# Nanobody substitutions against a SnoaL-like protein

A methionine on a helix near the target's C-terminus stands out at this site, touching both the framework and CDR3 of the starting nanobody. The target is a SnoaL-like domain-containing protein from Mycobacteriales. All structures and binding effects here come from computation, not from experiments.

Target sequence: MNATTTVAALLDAENVRDLRAMEQLLDPAVTFEMPFAPGGDMSVTGRDQLLALLSDSLDAENGTFVDWRLDVSALYETSTPGVVFAEYAAEAVTRFGMTYRQAYVARFSVRGGSVTWWREWFNPEPLAAVMSETA

Starting nanobody: QVQLQESGGGLVQPGGSLRLSCIASGRTISNYNMGWFRQVPGKERTFVSGISRKEGYTYYVNSVKGRFTISRDRAKNTVYLQMNSLKPEDTAVYYCAAMYSLFVPAYWGQGTQVTVSS

Numbering is sequential along each chain, not by an antibody scheme. Each design is built on and compared with the reference, meaning the best design so far.

## F103Y

F103Y yields a binder predicted to grip the target about as firmly as the reference. In CDR3, Phe103 lies against the target's Met42, Leu53 and Met131. Tyrosine keeps Met131, adds a backbone hydrogen bond to it and trades the other two for Leu127. The exchange seems even, and Phe103 stays.

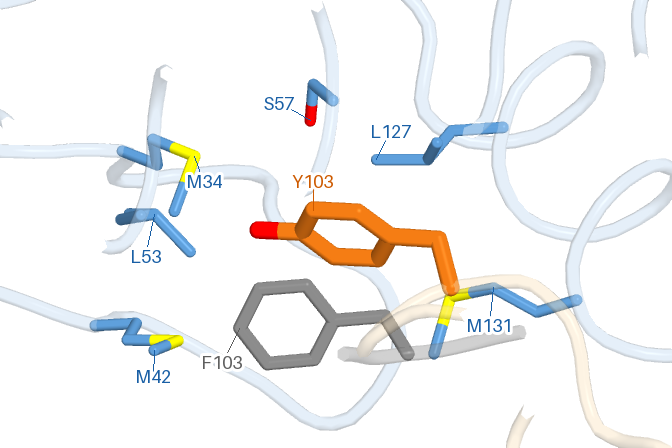
F103Y near target Met42, Leu53, Leu127 and Met131, with the old side chain gray, the new one orange and target residues blue. These views use one predicted model apiece and draw its polar contacts as dashes; the text follows the consensus of the predictions, so the two can differ.

## V104L

V104L makes the nanobody a stronger predicted binder. This CDR3 valine touches the target's Thr64 and Phe96, and the longer leucine also reaches Arg95. Elsewhere, binder Phe37 meets target Met131 and binder Ser101 settles against Thr64, so the benefit may be partly indirect. This design becomes the reference.

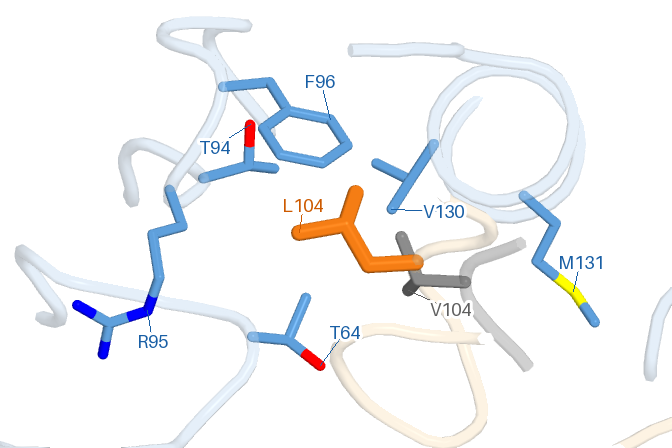
V104L beside target Thr64, Arg95 and Phe96.

## L102G

With L102G in place, the binder is predicted to underperform the reference. Glycine still hydrogen-bonds to target Asp56 through its backbone, but its CDR3 neighbor Ser101 loses both hydrogen bonding and packing with target Thr64. A more flexible loop may hold that serine less well, and Leu102 is kept.

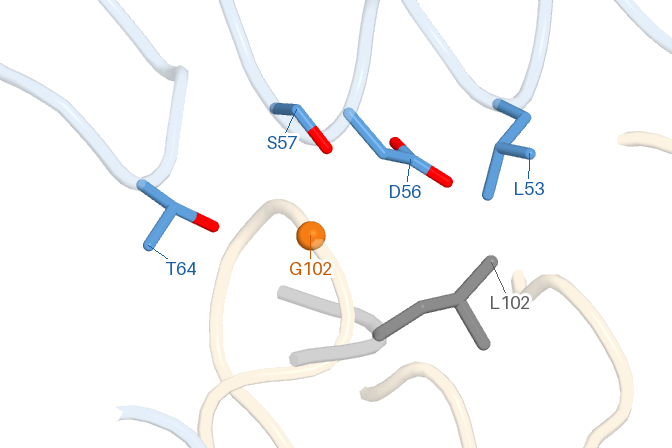
L102G near target Asp56 and Thr64.

## Y100W

Modelling places Y100W level with the reference. In CDR3, Tyr100 rests on target Phe96. The larger tryptophan instead contacts the target's Asn62 and Arg95 and hydrogen-bonds to the Gly63 backbone. These new partners bring no clear gain, so tyrosine remains.

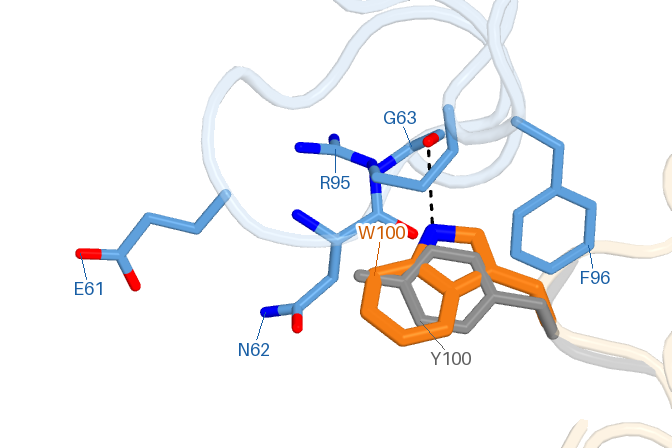
Y100W beside target Asn62, Gly63, Arg95 and Phe96.

## Y100F

Y100F gives a computed grip much like that of the reference. Phenylalanine sits on target Phe96 just as tyrosine does, suggesting that the hydroxyl contributes little. The reference is unchanged.

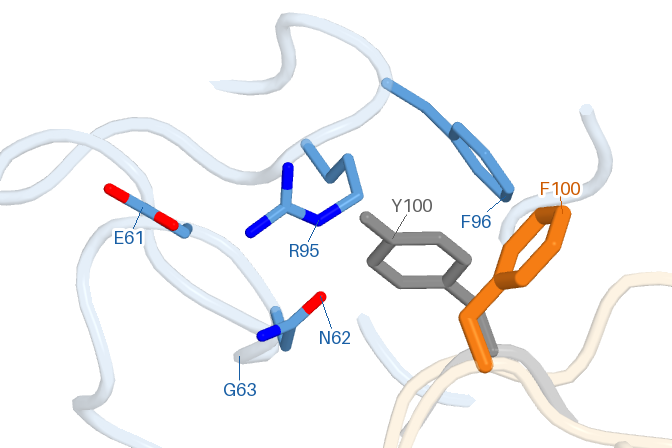
Y100F next to target Arg95 and Phe96.

## L102D

L102D leaves the nanobody a weaker predicted binder and is dropped. Aspartate keeps the backbone hydrogen bond to target Asp56 and adds one to Ser57, but brings its negative charge close to that of Asp56. Repulsion is plausible. As with glycine, though, binder Ser101 stops packing on target Thr64, so leucine may also help shape the loop.

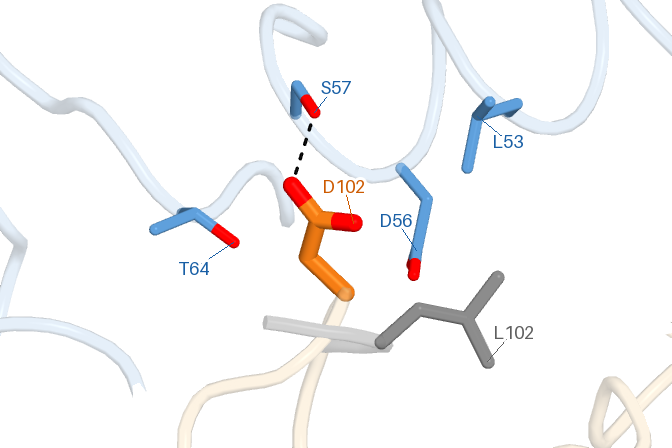
L102D beside target Asp56 and Ser57.

## P105A

Carrying P105A, the binder roughly matches the reference in the predictions. In CDR3, Pro105 leans on target Met131, whereas alanine only grazes Phe96 and the target's tail, Glu133 to Ala135. The proline contact appears dispensable, but removing it gains nothing and Pro105 stays.

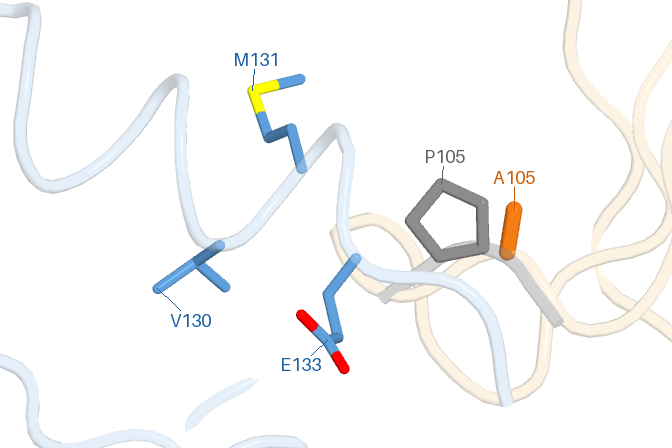
P105A near target Met131 and Glu133.

## L104S

L104S comes out about even with the reference in the calculations. The small, polar serine keeps target Thr64 while losing Arg95 and Phe96. That cautions against crediting leucine's advantage over valine to its extra reach, since the contacts do not explain why serine does as well. Leu104 is retained.

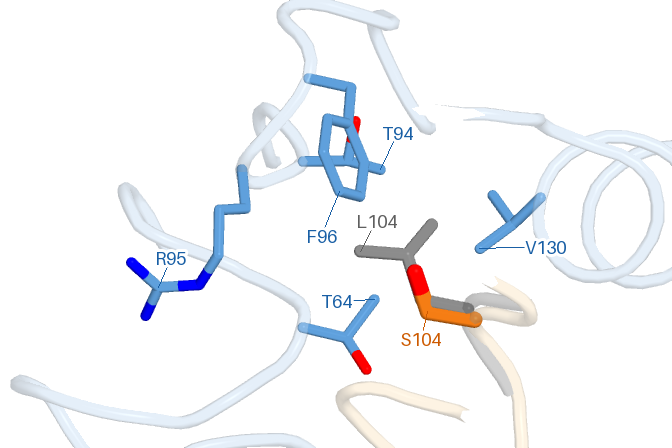
L104S with target Thr64, Arg95 and Phe96.

## R53L

R53L produces a binder expected to hold the target more firmly than the reference. Neither arginine nor leucine at this CDR2 position makes a persistent target contact, so the contacts offer no explanation, although the swap does remove a positive charge. The reference is now V104L + R53L.

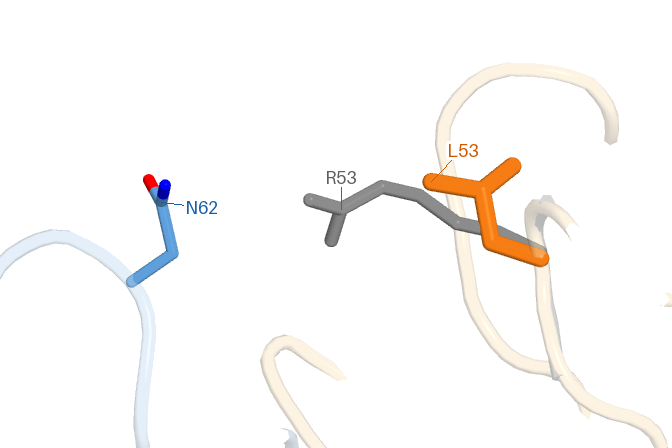
R53L, shown with target Asn62.

## F103Y again

On this background, F103Y leaves an about equally good predicted binder. Phe103 now touches the target's Leu53, Leu127 and Met131. Tyrosine keeps only the latter two, and binder Ser101 stops packing on target Asp56. The hydroxyl again offers no clear benefit and is not adopted.

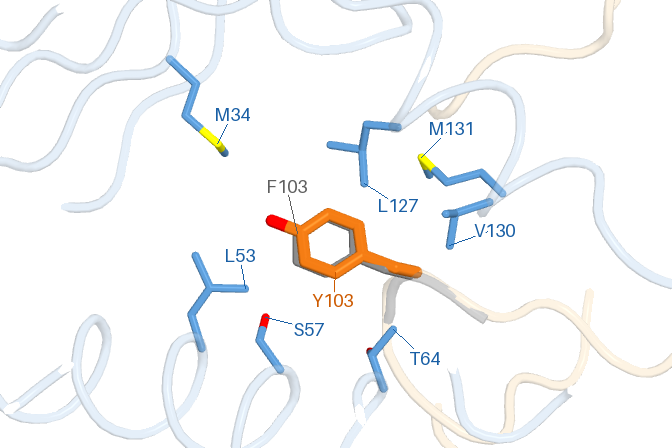
F103Y among target Leu53, Leu127 and Met131.

## F103L

With F103L, the binder is predicted to outperform the reference. Leucine gives up target Leu53, keeps Leu127 and Met131, and gains Thr64 and Phe65. A branched aliphatic side chain may fit this largely hydrophobic patch better than a flat ring. The gain comes despite losses elsewhere, including the hydrogen bond from binder Asn33 to target Asp56. F103L joins the reference.

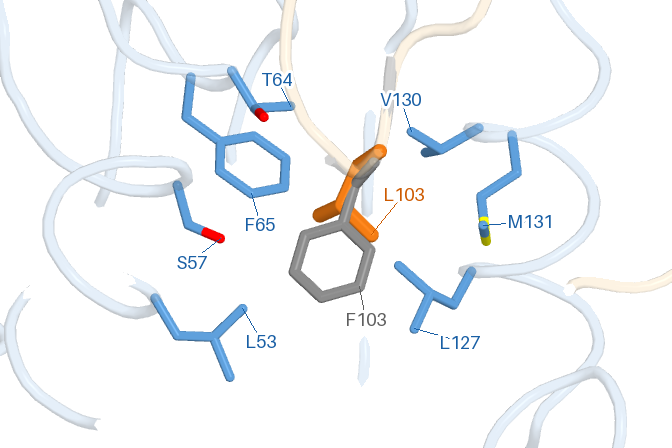
F103L among target Thr64, Phe65, Leu127 and Met131.

## L104F

The calculations put L104F far below the reference. Leu104 contacts target Thr64 and Phe96, while phenylalanine leaves Phe96 for Phe65, Leu127 and Val130. Binder Leu103 loses target Phe65, and binder Ser101 no longer packs on Thr64. The ring probably intrudes on space that Leu103 uses, a problem smaller side chains would avoid. Leu104 stays.

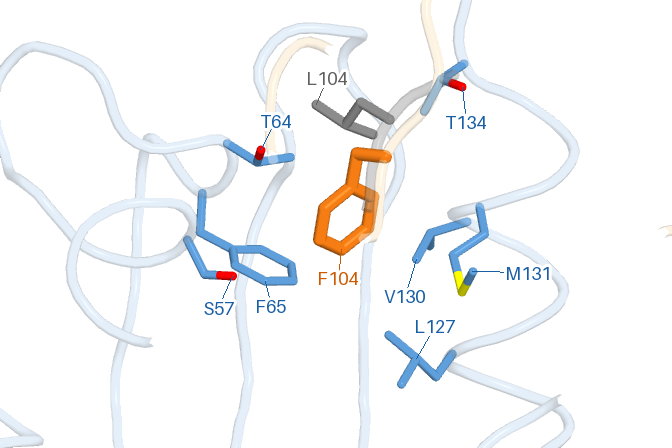
L104F near target Thr64, Phe65, Leu127 and Val130.

## Y100F again

Y100F yields a binder whose predicted grip is about that of the current reference. Tyr100 now hydrogen-bonds to target Arg95 and lies against both Arg95 and Phe96. Phenylalanine retains only Phe96, so even an engaged hydroxyl seems to matter little. Tyrosine is kept.

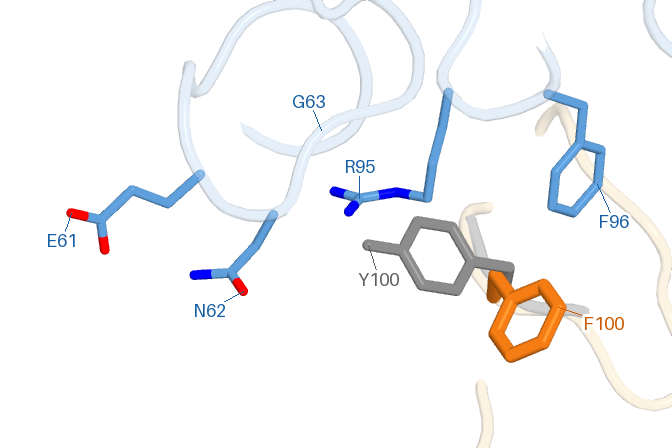
Y100F beside target Arg95 and Phe96.

## P105F

P105F leaves a much weaker predicted binder and is set aside. Both residues touch target Met131, and the binder even gains contacts elsewhere, so these do not explain the drop. Since alanine is tolerated on an earlier reference, the ring's bulk is a likelier cause than the loss of proline's rigidity.

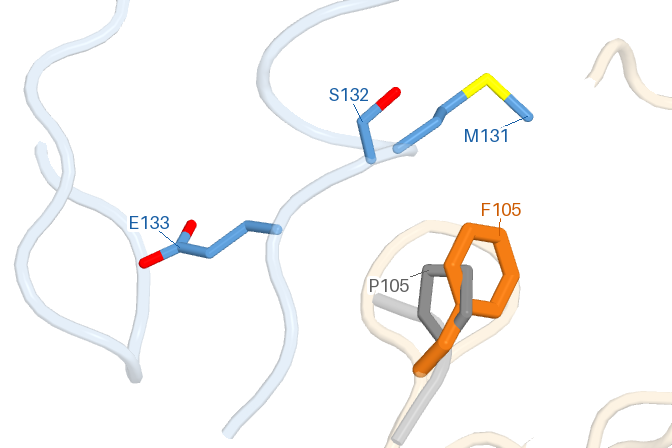
P105F next to target Met131.

## Y59M

With Y59M, the binder is predicted to fall far short of the reference. In CDR2, Tyr59 spans the target's Met42, Val44, Gln49 and Leu53 and hydrogen-bonds to the Gln49 backbone. Methionine keeps only Met42 and Leu53. Tyrosine stays, apparently suiting this spot with a broad ring for the nonpolar surface and a hydroxyl for the backbone.

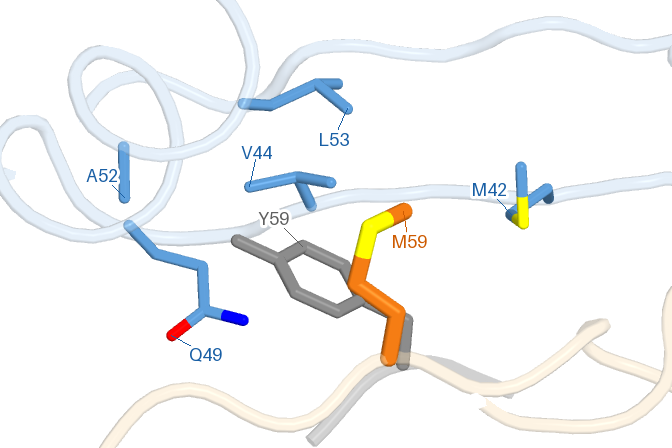
Y59M among target Met42, Val44, Gln49 and Leu53.

## L103P

Modelling ranks L103P below the reference. Proline holds on to target Met131 but loses Thr64, Phe65 and Leu127. It is probably too short to fill the patch that leucine and the aromatic residues reach, and it also constrains the backbone. Leu103 remains.

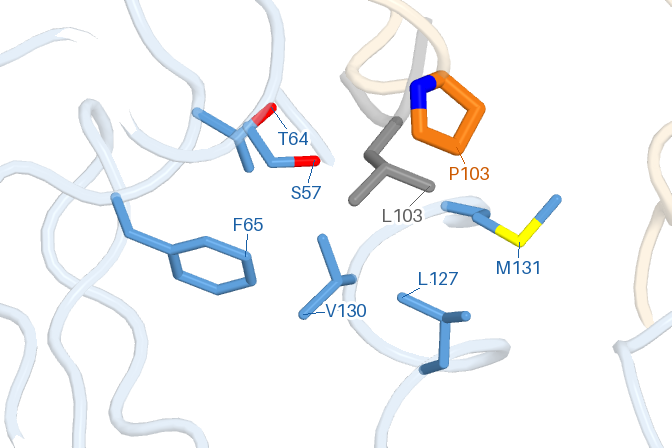
L103P near target Thr64, Phe65, Leu127 and Met131.

## Y57F

Y57F gives a binder expected to grip less firmly than the reference. In CDR2, Tyr57 lies on the target's Gln49 and Ala52, and phenylalanine keeps both and adds Asp48. No lost contact accounts for the result, though a hydroxyl may be more comfortable along this polar stretch of helix. Tyr57 is kept.

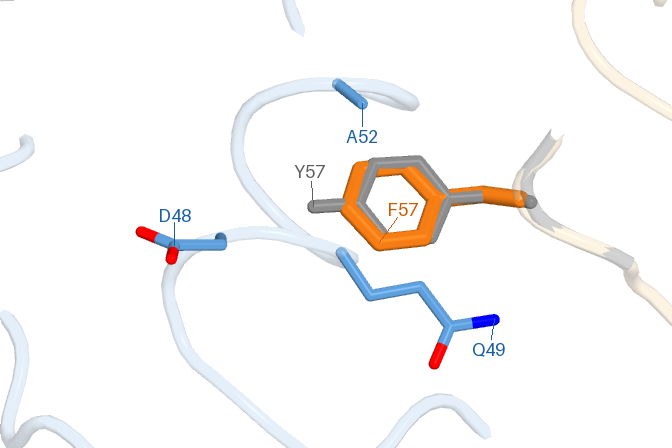
Y57F beside target Asp48, Gln49 and Ala52.

## The best design

R53L + F103L + V104L is the best design overall, with far better predicted binding than the start and a confidently modelled interface.

Final sequence: QVQLQESGGGLVQPGGSLRLSCIASGRTISNYNMGWFRQVPGKERTFVSGISLKEGYTYYVNSVKGRFTISRDRAKNTVYLQMNSLKPEDTAVYYCAAMYSLLLPAYWGQGTQVTVSS

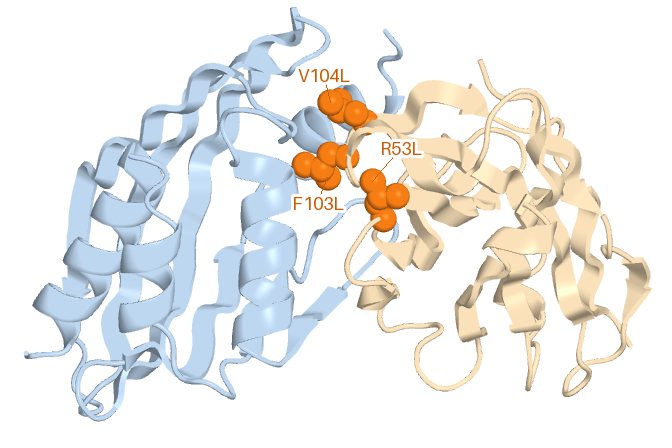
The final complex, with the target pale blue, the binder pale orange and the side chains that differ from the start as orange spheres.

## What this target wants

The predictions favor two anchors on the binder. One is Tyr59, covering the target's Met42, Val44, Gln49 and Leu53, with Tyr57 preferred over phenylalanine alongside. The other is Leu103, filling the patch formed by target Thr64, Phe65, Leu127 and Met131.

Around them, the models favor leucine at binder position 102, leucine or serine at 104, and proline or alanine at 105. Position 100 accepts any of the aromatic residues tried, and leucine beats arginine at 53 for unclear reasons. The framework also contributes, though it is untested here: binder Phe37 and Phe47 touch target Met131, binder Asn62 hydrogen-bonds to target Asp41 and Ser43, and binder Lys65 also bonds to Ser43.

The predictions argue most strongly against phenylalanine at binder positions 104 or 105 and methionine at 59. They also disfavor proline at 103, and glycine or aspartate at 102, next to the target's Asp56.